Fitting a minibinder to a LytTR domain

The target, a LytTR family DNA-binding domain-containing protein from Eubacteriales, poses a problem of mixed chemistry. Its site sets greasy side chains, including tryptophan, isoleucine and proline, among charged glutamates and lysines. A binder has to cover the former without stranding the latter away from water or a partner.

The target sequence: MQTGFGSFFENDLCLPAHKFPINVNRTIILLDIRQIVYIETCCRSCIIHTVSRDYTENQLLGEYEKRLSSCGFYRIHKSYLINLNYISEMFPWANNSMAVKMQGFEKEILPVGREKIKQFKQIIGV

The starting design, a 73-residue minibinder that meets the site mainly with two helices: SPMSPLDQLKAVWLEVLEAMYDAGMPQDDVRRFRRRFSDWLEKEGGRASDEQIAALRREYEELLEEIRRLLRQ

Backbone model:
Amino acid sequence: MQTGFGSFFENDLCLPAHKFPINVNRTIILLDIRQIVYIETCCRSCIIHTVSRDYTENQLLGEYEKRLSSCGFYRIHKSYLINLNYISEMFPWANNSMAVKMQGFEKEILPVGREKIKQFKQIIGV
Amino acid sequence: SPMSPLDQLKAVWLEVLEAMYDAGMPQDDVRRFRRRFSDWLEKEGGRASDEQIAALRREYEELLEEIRRLLRQ
């Protein structure tokens, strides 16, 4: 919630619901949070996977985690922040680990970090 | 707790993937690696012999050592 310049004690002006600004090559793109499937870190950037296309932003995955954790996103791994509404499958992996597949990205097996498994199962209700 | 040959392969695959991220490899290379294994699991995972699984595991172990060697430089 933005406060500051020119704000009254009641501030009704904000970005439209579910808008999420990102900076791609000096262009601000207003993403729809409901279209974001998962975000991964790679090569010093983050790739934002949506239902329509990918975006790349030079940003830390932890910043997305801070901005999106209240919107149904969970950091399952140091490299992956997923939208819980798009989980297609959760399944066991090697050595009592766990993995997920996301809707529309079923060829991508995403591991759940070992330290995350207990809380992740609690969130999902399993 | 002895892991099955397939579980051993899955574990090494995960180590390779983590090493690729640590090395900062291009996103397309990481995705191709992930998809190649997913595709192999769908096609061969339920029918591959233990020898075939062990051979692929050894291939991934070699790749893992190469990536780790580059990370140490």
């Amino acid at each position: 919630m933005q406060t500051g310049f020119g704000s009254f004690f009641e501030n009704d002006l904000c970005l439209p619901a579910h808008k999420f600004p990102i900076n791609v090559n000096r262009t601000i793109i207003l993403l729809d949070i409901r279209q974001i499937v998962y975000i991964e870190t790679c090569c010093r950037s983050c790739i934002i996977h949506t239902v329509s296309r990918d975006y790349t932003e030079n940003q830390l995955l932890g910043e997305y985690e801070k901005r999106l954790s209240s919107c149904g996103f969970y950091r399952i791994h140091k490299s992956y922040l997923i939208n819980l509404n798009y989980i297609s499958e959760m399944f066991p992996w090697a050595n009592n680990s766990m993995a997920v597949k996301m809707q529309g990205f079923e060829k991508e097996i995403l591991p759940v970090g070992r330290e995350k498994i207990k809380q992740f199962k609690q969130i999902i209700g399993v | 707790s002895p892991m099955s040959p397939l579980d051993q392969l899955k574990a090494v695959w995960l180590e390779v993937l983590e090493a690729m991220y640590d090395a900062g490899m291009p996103q397309d290379d990481v995705r191709r690696f992930r998809r190649r294994f997913s595709d192999w699991l769908e096609k061969e995972g339920g029918r591959a012999s233990d020898e075939q699984i062990a051979a692929l595991r050894r291939e991934y172990e070699e790749l893992l050592e190469e990536i780790r060697r580059l990370l140490r430089q």

Every structure and binding effect described here is a computed prediction, not a measurement. Each trial alters the current lead, the best design so far, and is compared with it.

Trial 1 is D22E+R31G. The binder's Asp22, on helix 1, forms a salt bridge with target Lys78, while Arg31, on helix 2, hydrogen-bonds to target His49 and pairs with Asp54. After these substitutions, the binder is predicted to lose affinity. No reliable pose emerges, but glycine removes the arginine's reach and may also loosen the helix.

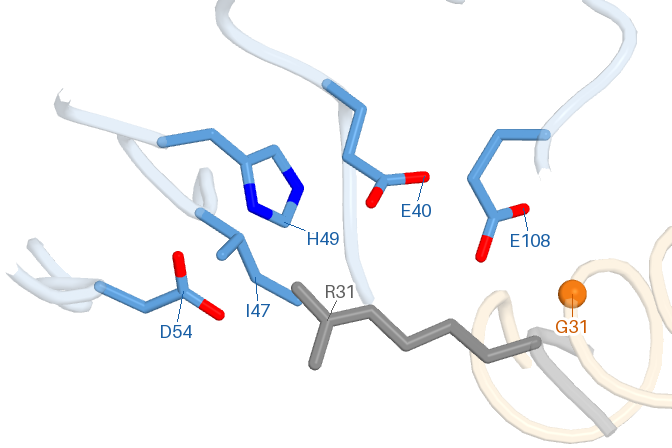
R31G near target Glu40, His49 and Asp54, with the old side chain gray, the new one orange and target residues blue. Each close-up shows one of several predicted models, with close polar atoms joined by dashes; some don't hold up in repeat predictions, and the text doesn't count them.

Trial 2, D22E+R31L, changes the same partners of target Lys78, His49 and Asp54. Predicted binding moves neither up nor down. Glu22 only grazes Lys78, and Leu31 brushes target Glu40 and Glu108, so the original polar contacts look dispensable. Only position 31 differs from trial 1, and leucine's edge over glycine may reflect its greater comfort in a helix.

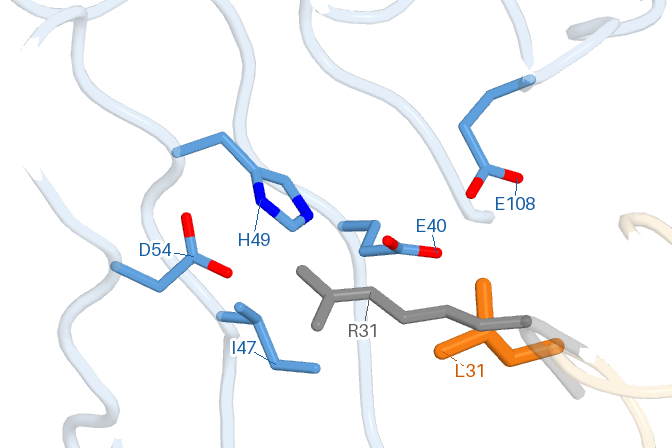
R31L with target Glu40, His49, Asp54 and Glu108.

Trial 3 is K10M+M25Y. Lys10, on the binder's helix 1, lies against target Trp93 and makes a backbone hydrogen bond to it; Met25, in a loop, skims target Cys42 and Cys43. Once both are replaced, the binder is expected to grip far more loosely than the current lead. The complex is too uncertain to show which change matters.

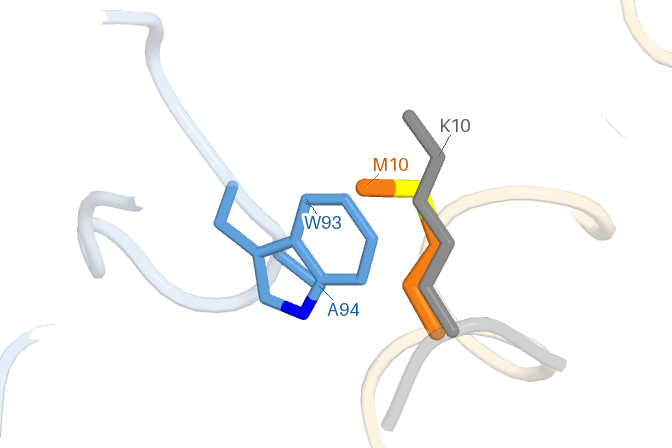
K10M beside target Trp93 and Ala94.

Trial 4, K10M+L17W, again replaces the lysine on target Trp93, along with helix 1's Leu17, which rests on target Pro111. The prediction is a large loss in affinity, with no dependable pose. Tryptophan may be too bulky here, though K10M, shared with the previous trial, could also be responsible.

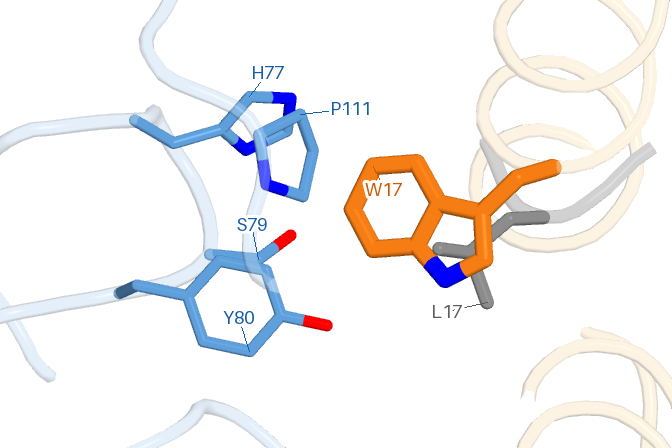
L17W among target His77, Ser79, Tyr80 and Pro111.

Trial 5, L17F+R31Q, alters the leucine on target Pro111 and the arginine reaching target His49 and Asp54. Computed binding heads downward, and the binder's placement is unclear. Both aromatic replacements of Leu17 accompany losses, which suggests limited room, but neither is tested alone.

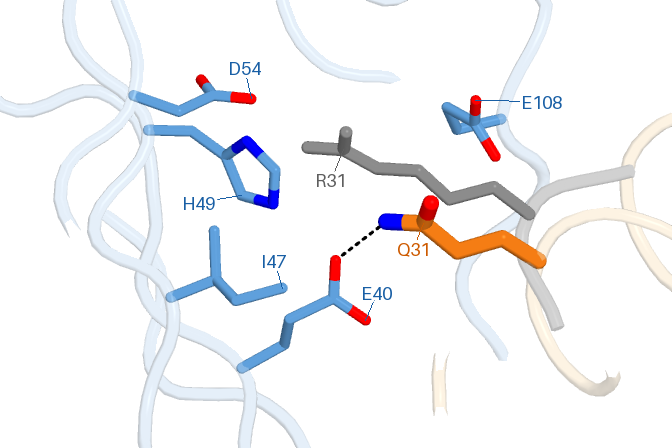
R31Q near target Glu40, His49 and Asp54.

Trial 6 is K10L+Y21D. Besides Lys10 on target Trp93, it changes helix 1's Tyr21, which hydrogen-bonds to target Glu40 and Tyr80 and packs against Thr41, Cys42, Ser79 and Tyr80. With this pair, the modelled grip is much looser, and no trustworthy pose results. Aspartate would give up the ring's packing and put negative charge near Glu40, although losing Lys10 may contribute too.

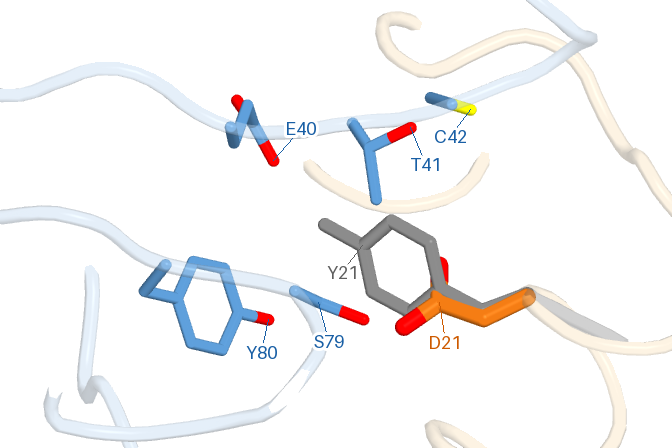
Y21D laid onto the earlier design's pose, with target Glu40, Thr41, Cys42, Ser79 and Tyr80.

Trial 7 is L14V+Q27A. The binder's Leu14, on helix 1, contacts target Pro111, and Gln27, on helix 2, lies against target Cys42 and Ile47. After these substitutions, the binder shows a large predicted gain in affinity and becomes the current lead. Val14 still touches Pro111, and Ala27 keeps Cys42 but leaves Ile47. Helix 1 adds packing, with Asp7 on target Ala94, Trp13 on Pro111 and Glu18 on Lys78, while Arg31 loses its hydrogen bond to target His49. Smaller side chains may let the helices settle more snugly, though the credit cannot be divided between them.

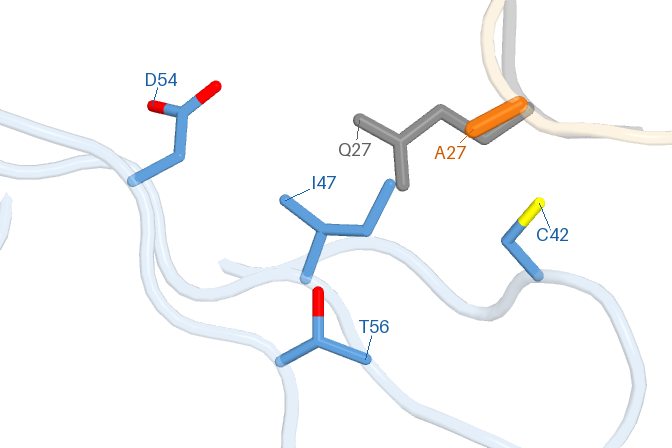
Q27A with target Cys42, Ile47, Asp54 and Thr56.

Trial 8, D7Y+L41W, builds on that new lead, where Asp7 touches target Ala94 and helix 2's Leu41 packs against target Trp93. Predicted binding falls steeply, leaving no credible pose. Two large rings may crowd the neighborhood of Trp93.

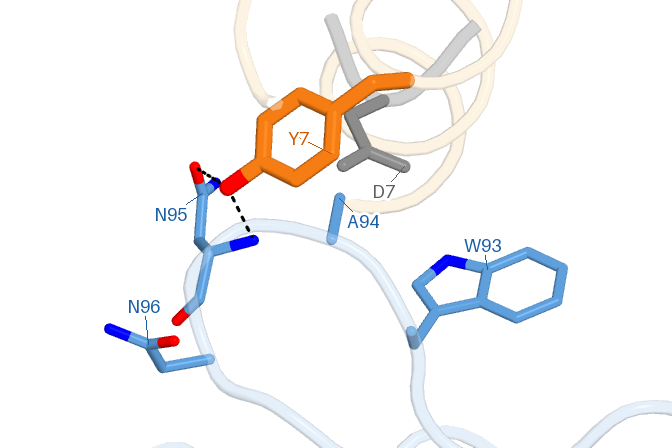
D7Y beside target Trp93, Ala94, Asn95 and Asn96.

Trial 9 is W13F+Y21V. The binder's Trp13, on helix 1, spans target Trp93, Ile109 and Pro111, while Tyr21 hydrogen-bonds to target Glu40 and Tyr80. Once both shrink, the expected grip is far weaker. Phe13 reaches only Trp93, and Val21 merely brushes target Thr41 and Ser79. Lost packing and hydrogen bonds probably outweigh a new salt bridge from binder Asp39 to target Lys107.

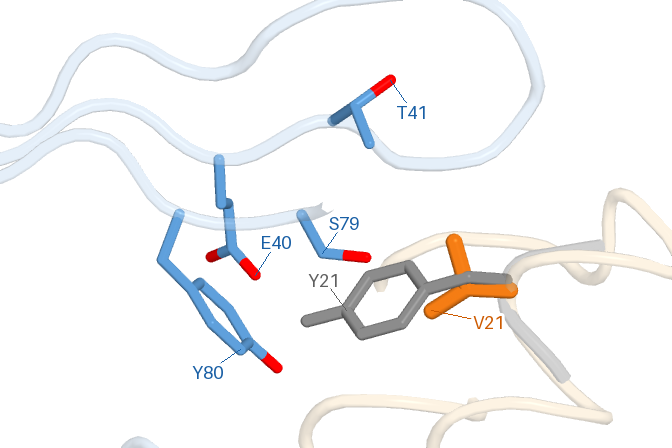
Y21V with target Glu40, Thr41, Ser79 and Tyr80.

Trial 10, D22W+P26L, replaces the aspartate paired with target Lys78 and a loop proline that grazes target Cys43. The binder is predicted to suffer a large loss in affinity. Trp22 leans on Lys78, whose salt bridge passes to binder Glu18, and Leu26 skims target Cys42. Binder Arg34 gains contacts, but Val14, Glu18 and Tyr21 lose packing on target Pro111, His77 and Tyr80, respectively. Either the new bulk or an altered loop may unseat helix 1.

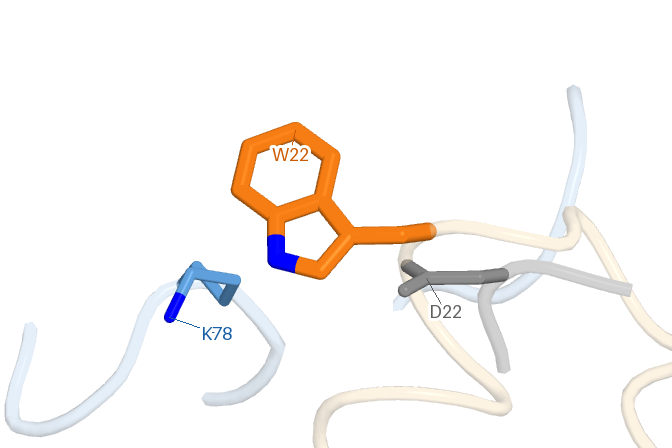
D22W next to target Lys78.

Trial 11 is M3E+R34K. Met3, in the binder's opening loop, rests on target Asn95, and helix 2's Arg34 forms salt bridges with target Glu40 and Glu108. Computed binding stays about level. Lys34 keeps both bridges, suggesting that positive charge is what counts there, while Glu3 hardly meets Asn95. Binder Asp7 slips off target Ala94, and Arg35 and Asp39 pick up target Lys107. Neither substitution is kept.

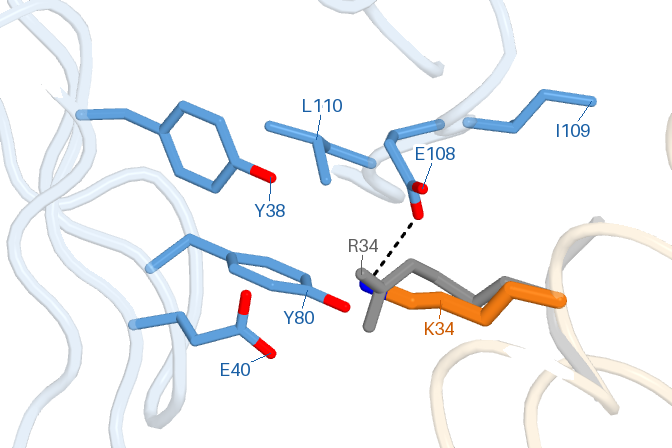
R34K with target Tyr38, Glu40, Tyr80 and Glu108.

Trial 12, M25L+R31D, changes two residues at the margin of the current lead's interface: Met25 grazes target Cys43, and Arg31 grazes target Glu108. With both in place, the binder should, by prediction, hold on far more loosely. Leu25 touches as lightly as methionine, but Asp31 sits close to target Glu40. Repulsion between those acids is a plausible cause, so even a marginal position may be sensitive to charge.

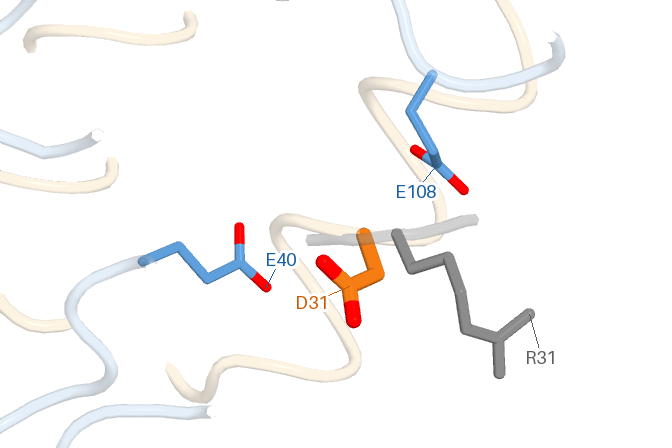
R31D near target Glu40 and Glu108.

Trial 13 is R31G+F37Q, altering the arginine near target Glu108 and helix 2's Phe37, which packs against target Trp93. Modelled affinity drops sharply, and no convincing pose is found. Glutamine would remove an aromatic partner from Trp93, while glycine may again weaken the helix.

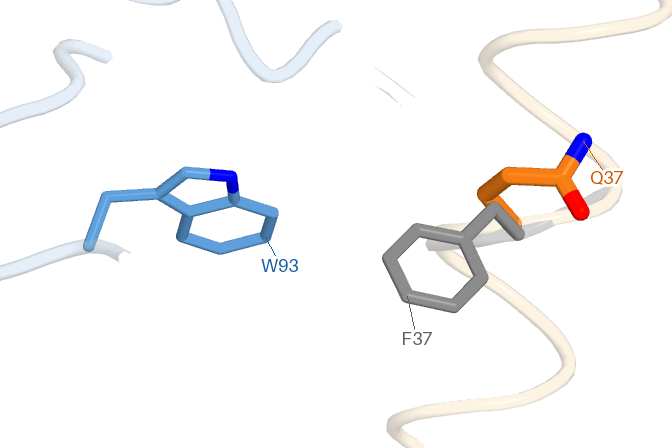
F37Q laid onto the earlier design's pose, beside target Trp93.

Trial 14, W13L+M25W, replaces the tryptophan across target Trp93, Ile109 and Pro111 and the methionine near target Cys43. Predicted binding goes far downward. Leu13 retains only Ile109, and Trp25 finds no lasting partner. The binder shifts, and its Lys10 loses the hydrogen bond to Trp93 and approaches the like-charged target Lys101. The large ring at position 13 may help fix the binder's position.

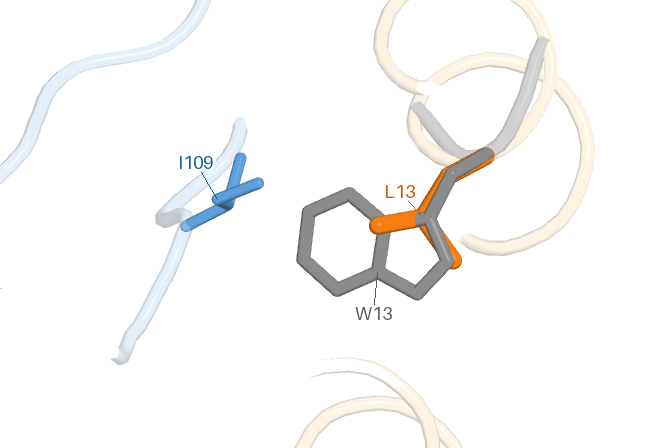
W13L with target Ile109, the old binder laid onto the new pose.

Trial 15 is W13H+L41Y, changing two binder residues that both lie against target Trp93. Once they are swapped, the expected grip is much looser and the pose unresolved. Histidine is smaller and more polar than tryptophan, and tyrosine is bulkier than leucine; either could spoil this nonpolar cluster.

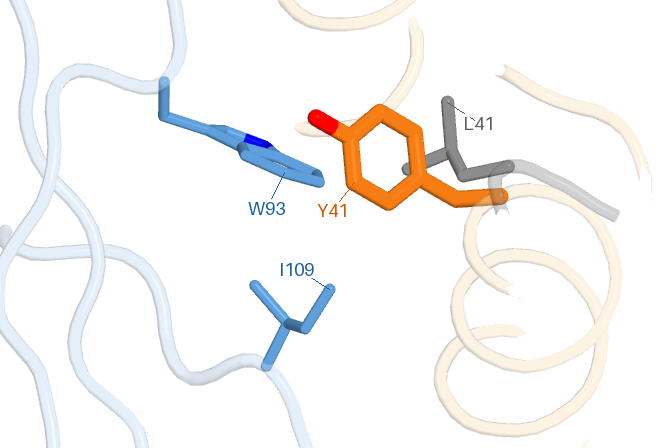
L41Y with target Trp93 and Ile109.

Trial 16 is A11E+S38N. Ala11, on helix 1, just brushes target Ala94; Ser38, on helix 2, hydrogen-bonds to the backbone of target Lys107 and touches Ile109. After these substitutions, the binder shows a predicted gain in affinity and takes over as the current lead. Glu11 forms a salt bridge with target Arg114, while Asn38 hydrogen-bonds to target Lys101 and packs against Lys107 and Ile109. Binder Arg35 and Asp39 also engage Lys107. Both longer side chains reach positive groups at the rim, and either or both may explain the gain.

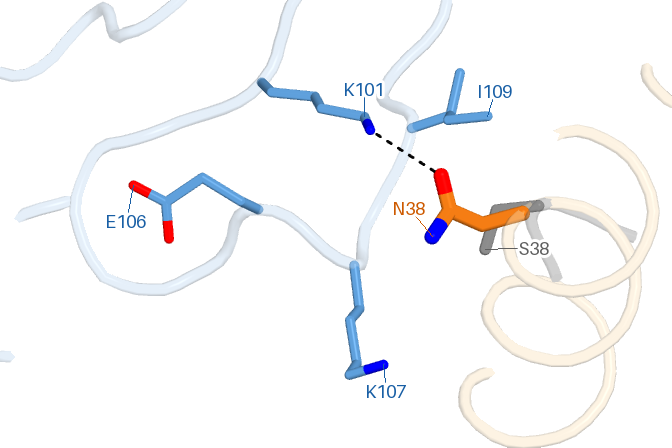
S38N with target Lys101, Glu106, Lys107 and Ile109.

That design is the best overall, carrying A11E+L14V+Q27A+S38N. Its modelled interface is confident, and it is predicted to bind far better than the starting design.

The final sequence: SPMSPLDQLKEVWVEVLEAMYDAGMPADDVRRFRRRFNDWLEKEGGRASDEQIAALRREYEELLEEIRRLLRQ

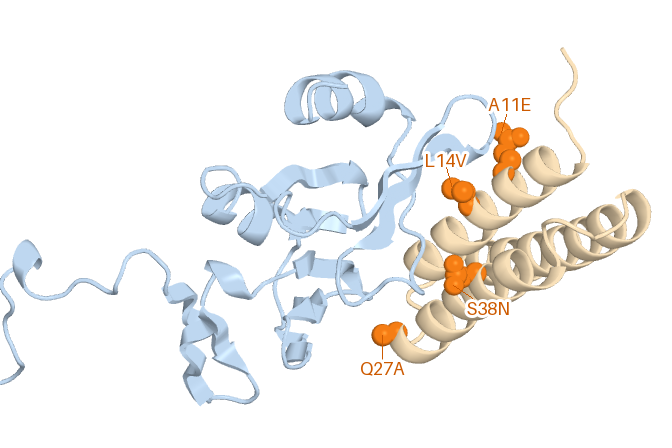
The final complex, with the target pale blue, the binder pale orange and side chains that differ from the start as orange spheres.

Because substitutions come in pairs, lessons about single positions remain inferences. The predictions favor a closely fitted nonpolar center: binder Trp13 across target Trp93, Ile109 and Pro111, with Lys10, Phe37 and Leu41 around Trp93, and Val14 and Leu17 on Pro111. They favor tyrosine at 21, offering both a ring and a hydroxyl near target Glu40 and Tyr80, and the compact pairing of Val14 with Ala27.

Around that center, the predictions favor complementary polar groups: arginine or lysine at binder position 34 for target Glu40 and Glu108, an acid at 22 near Lys78, and glutamate at 11 together with asparagine at 38 for Arg114 and Lys101. They argue against shrinking Trp13 or Tyr21, adding aromatic bulk at 7, 17, 22, 25 or 41, putting glycine at 31, and bringing an acid close to the target's Glu40.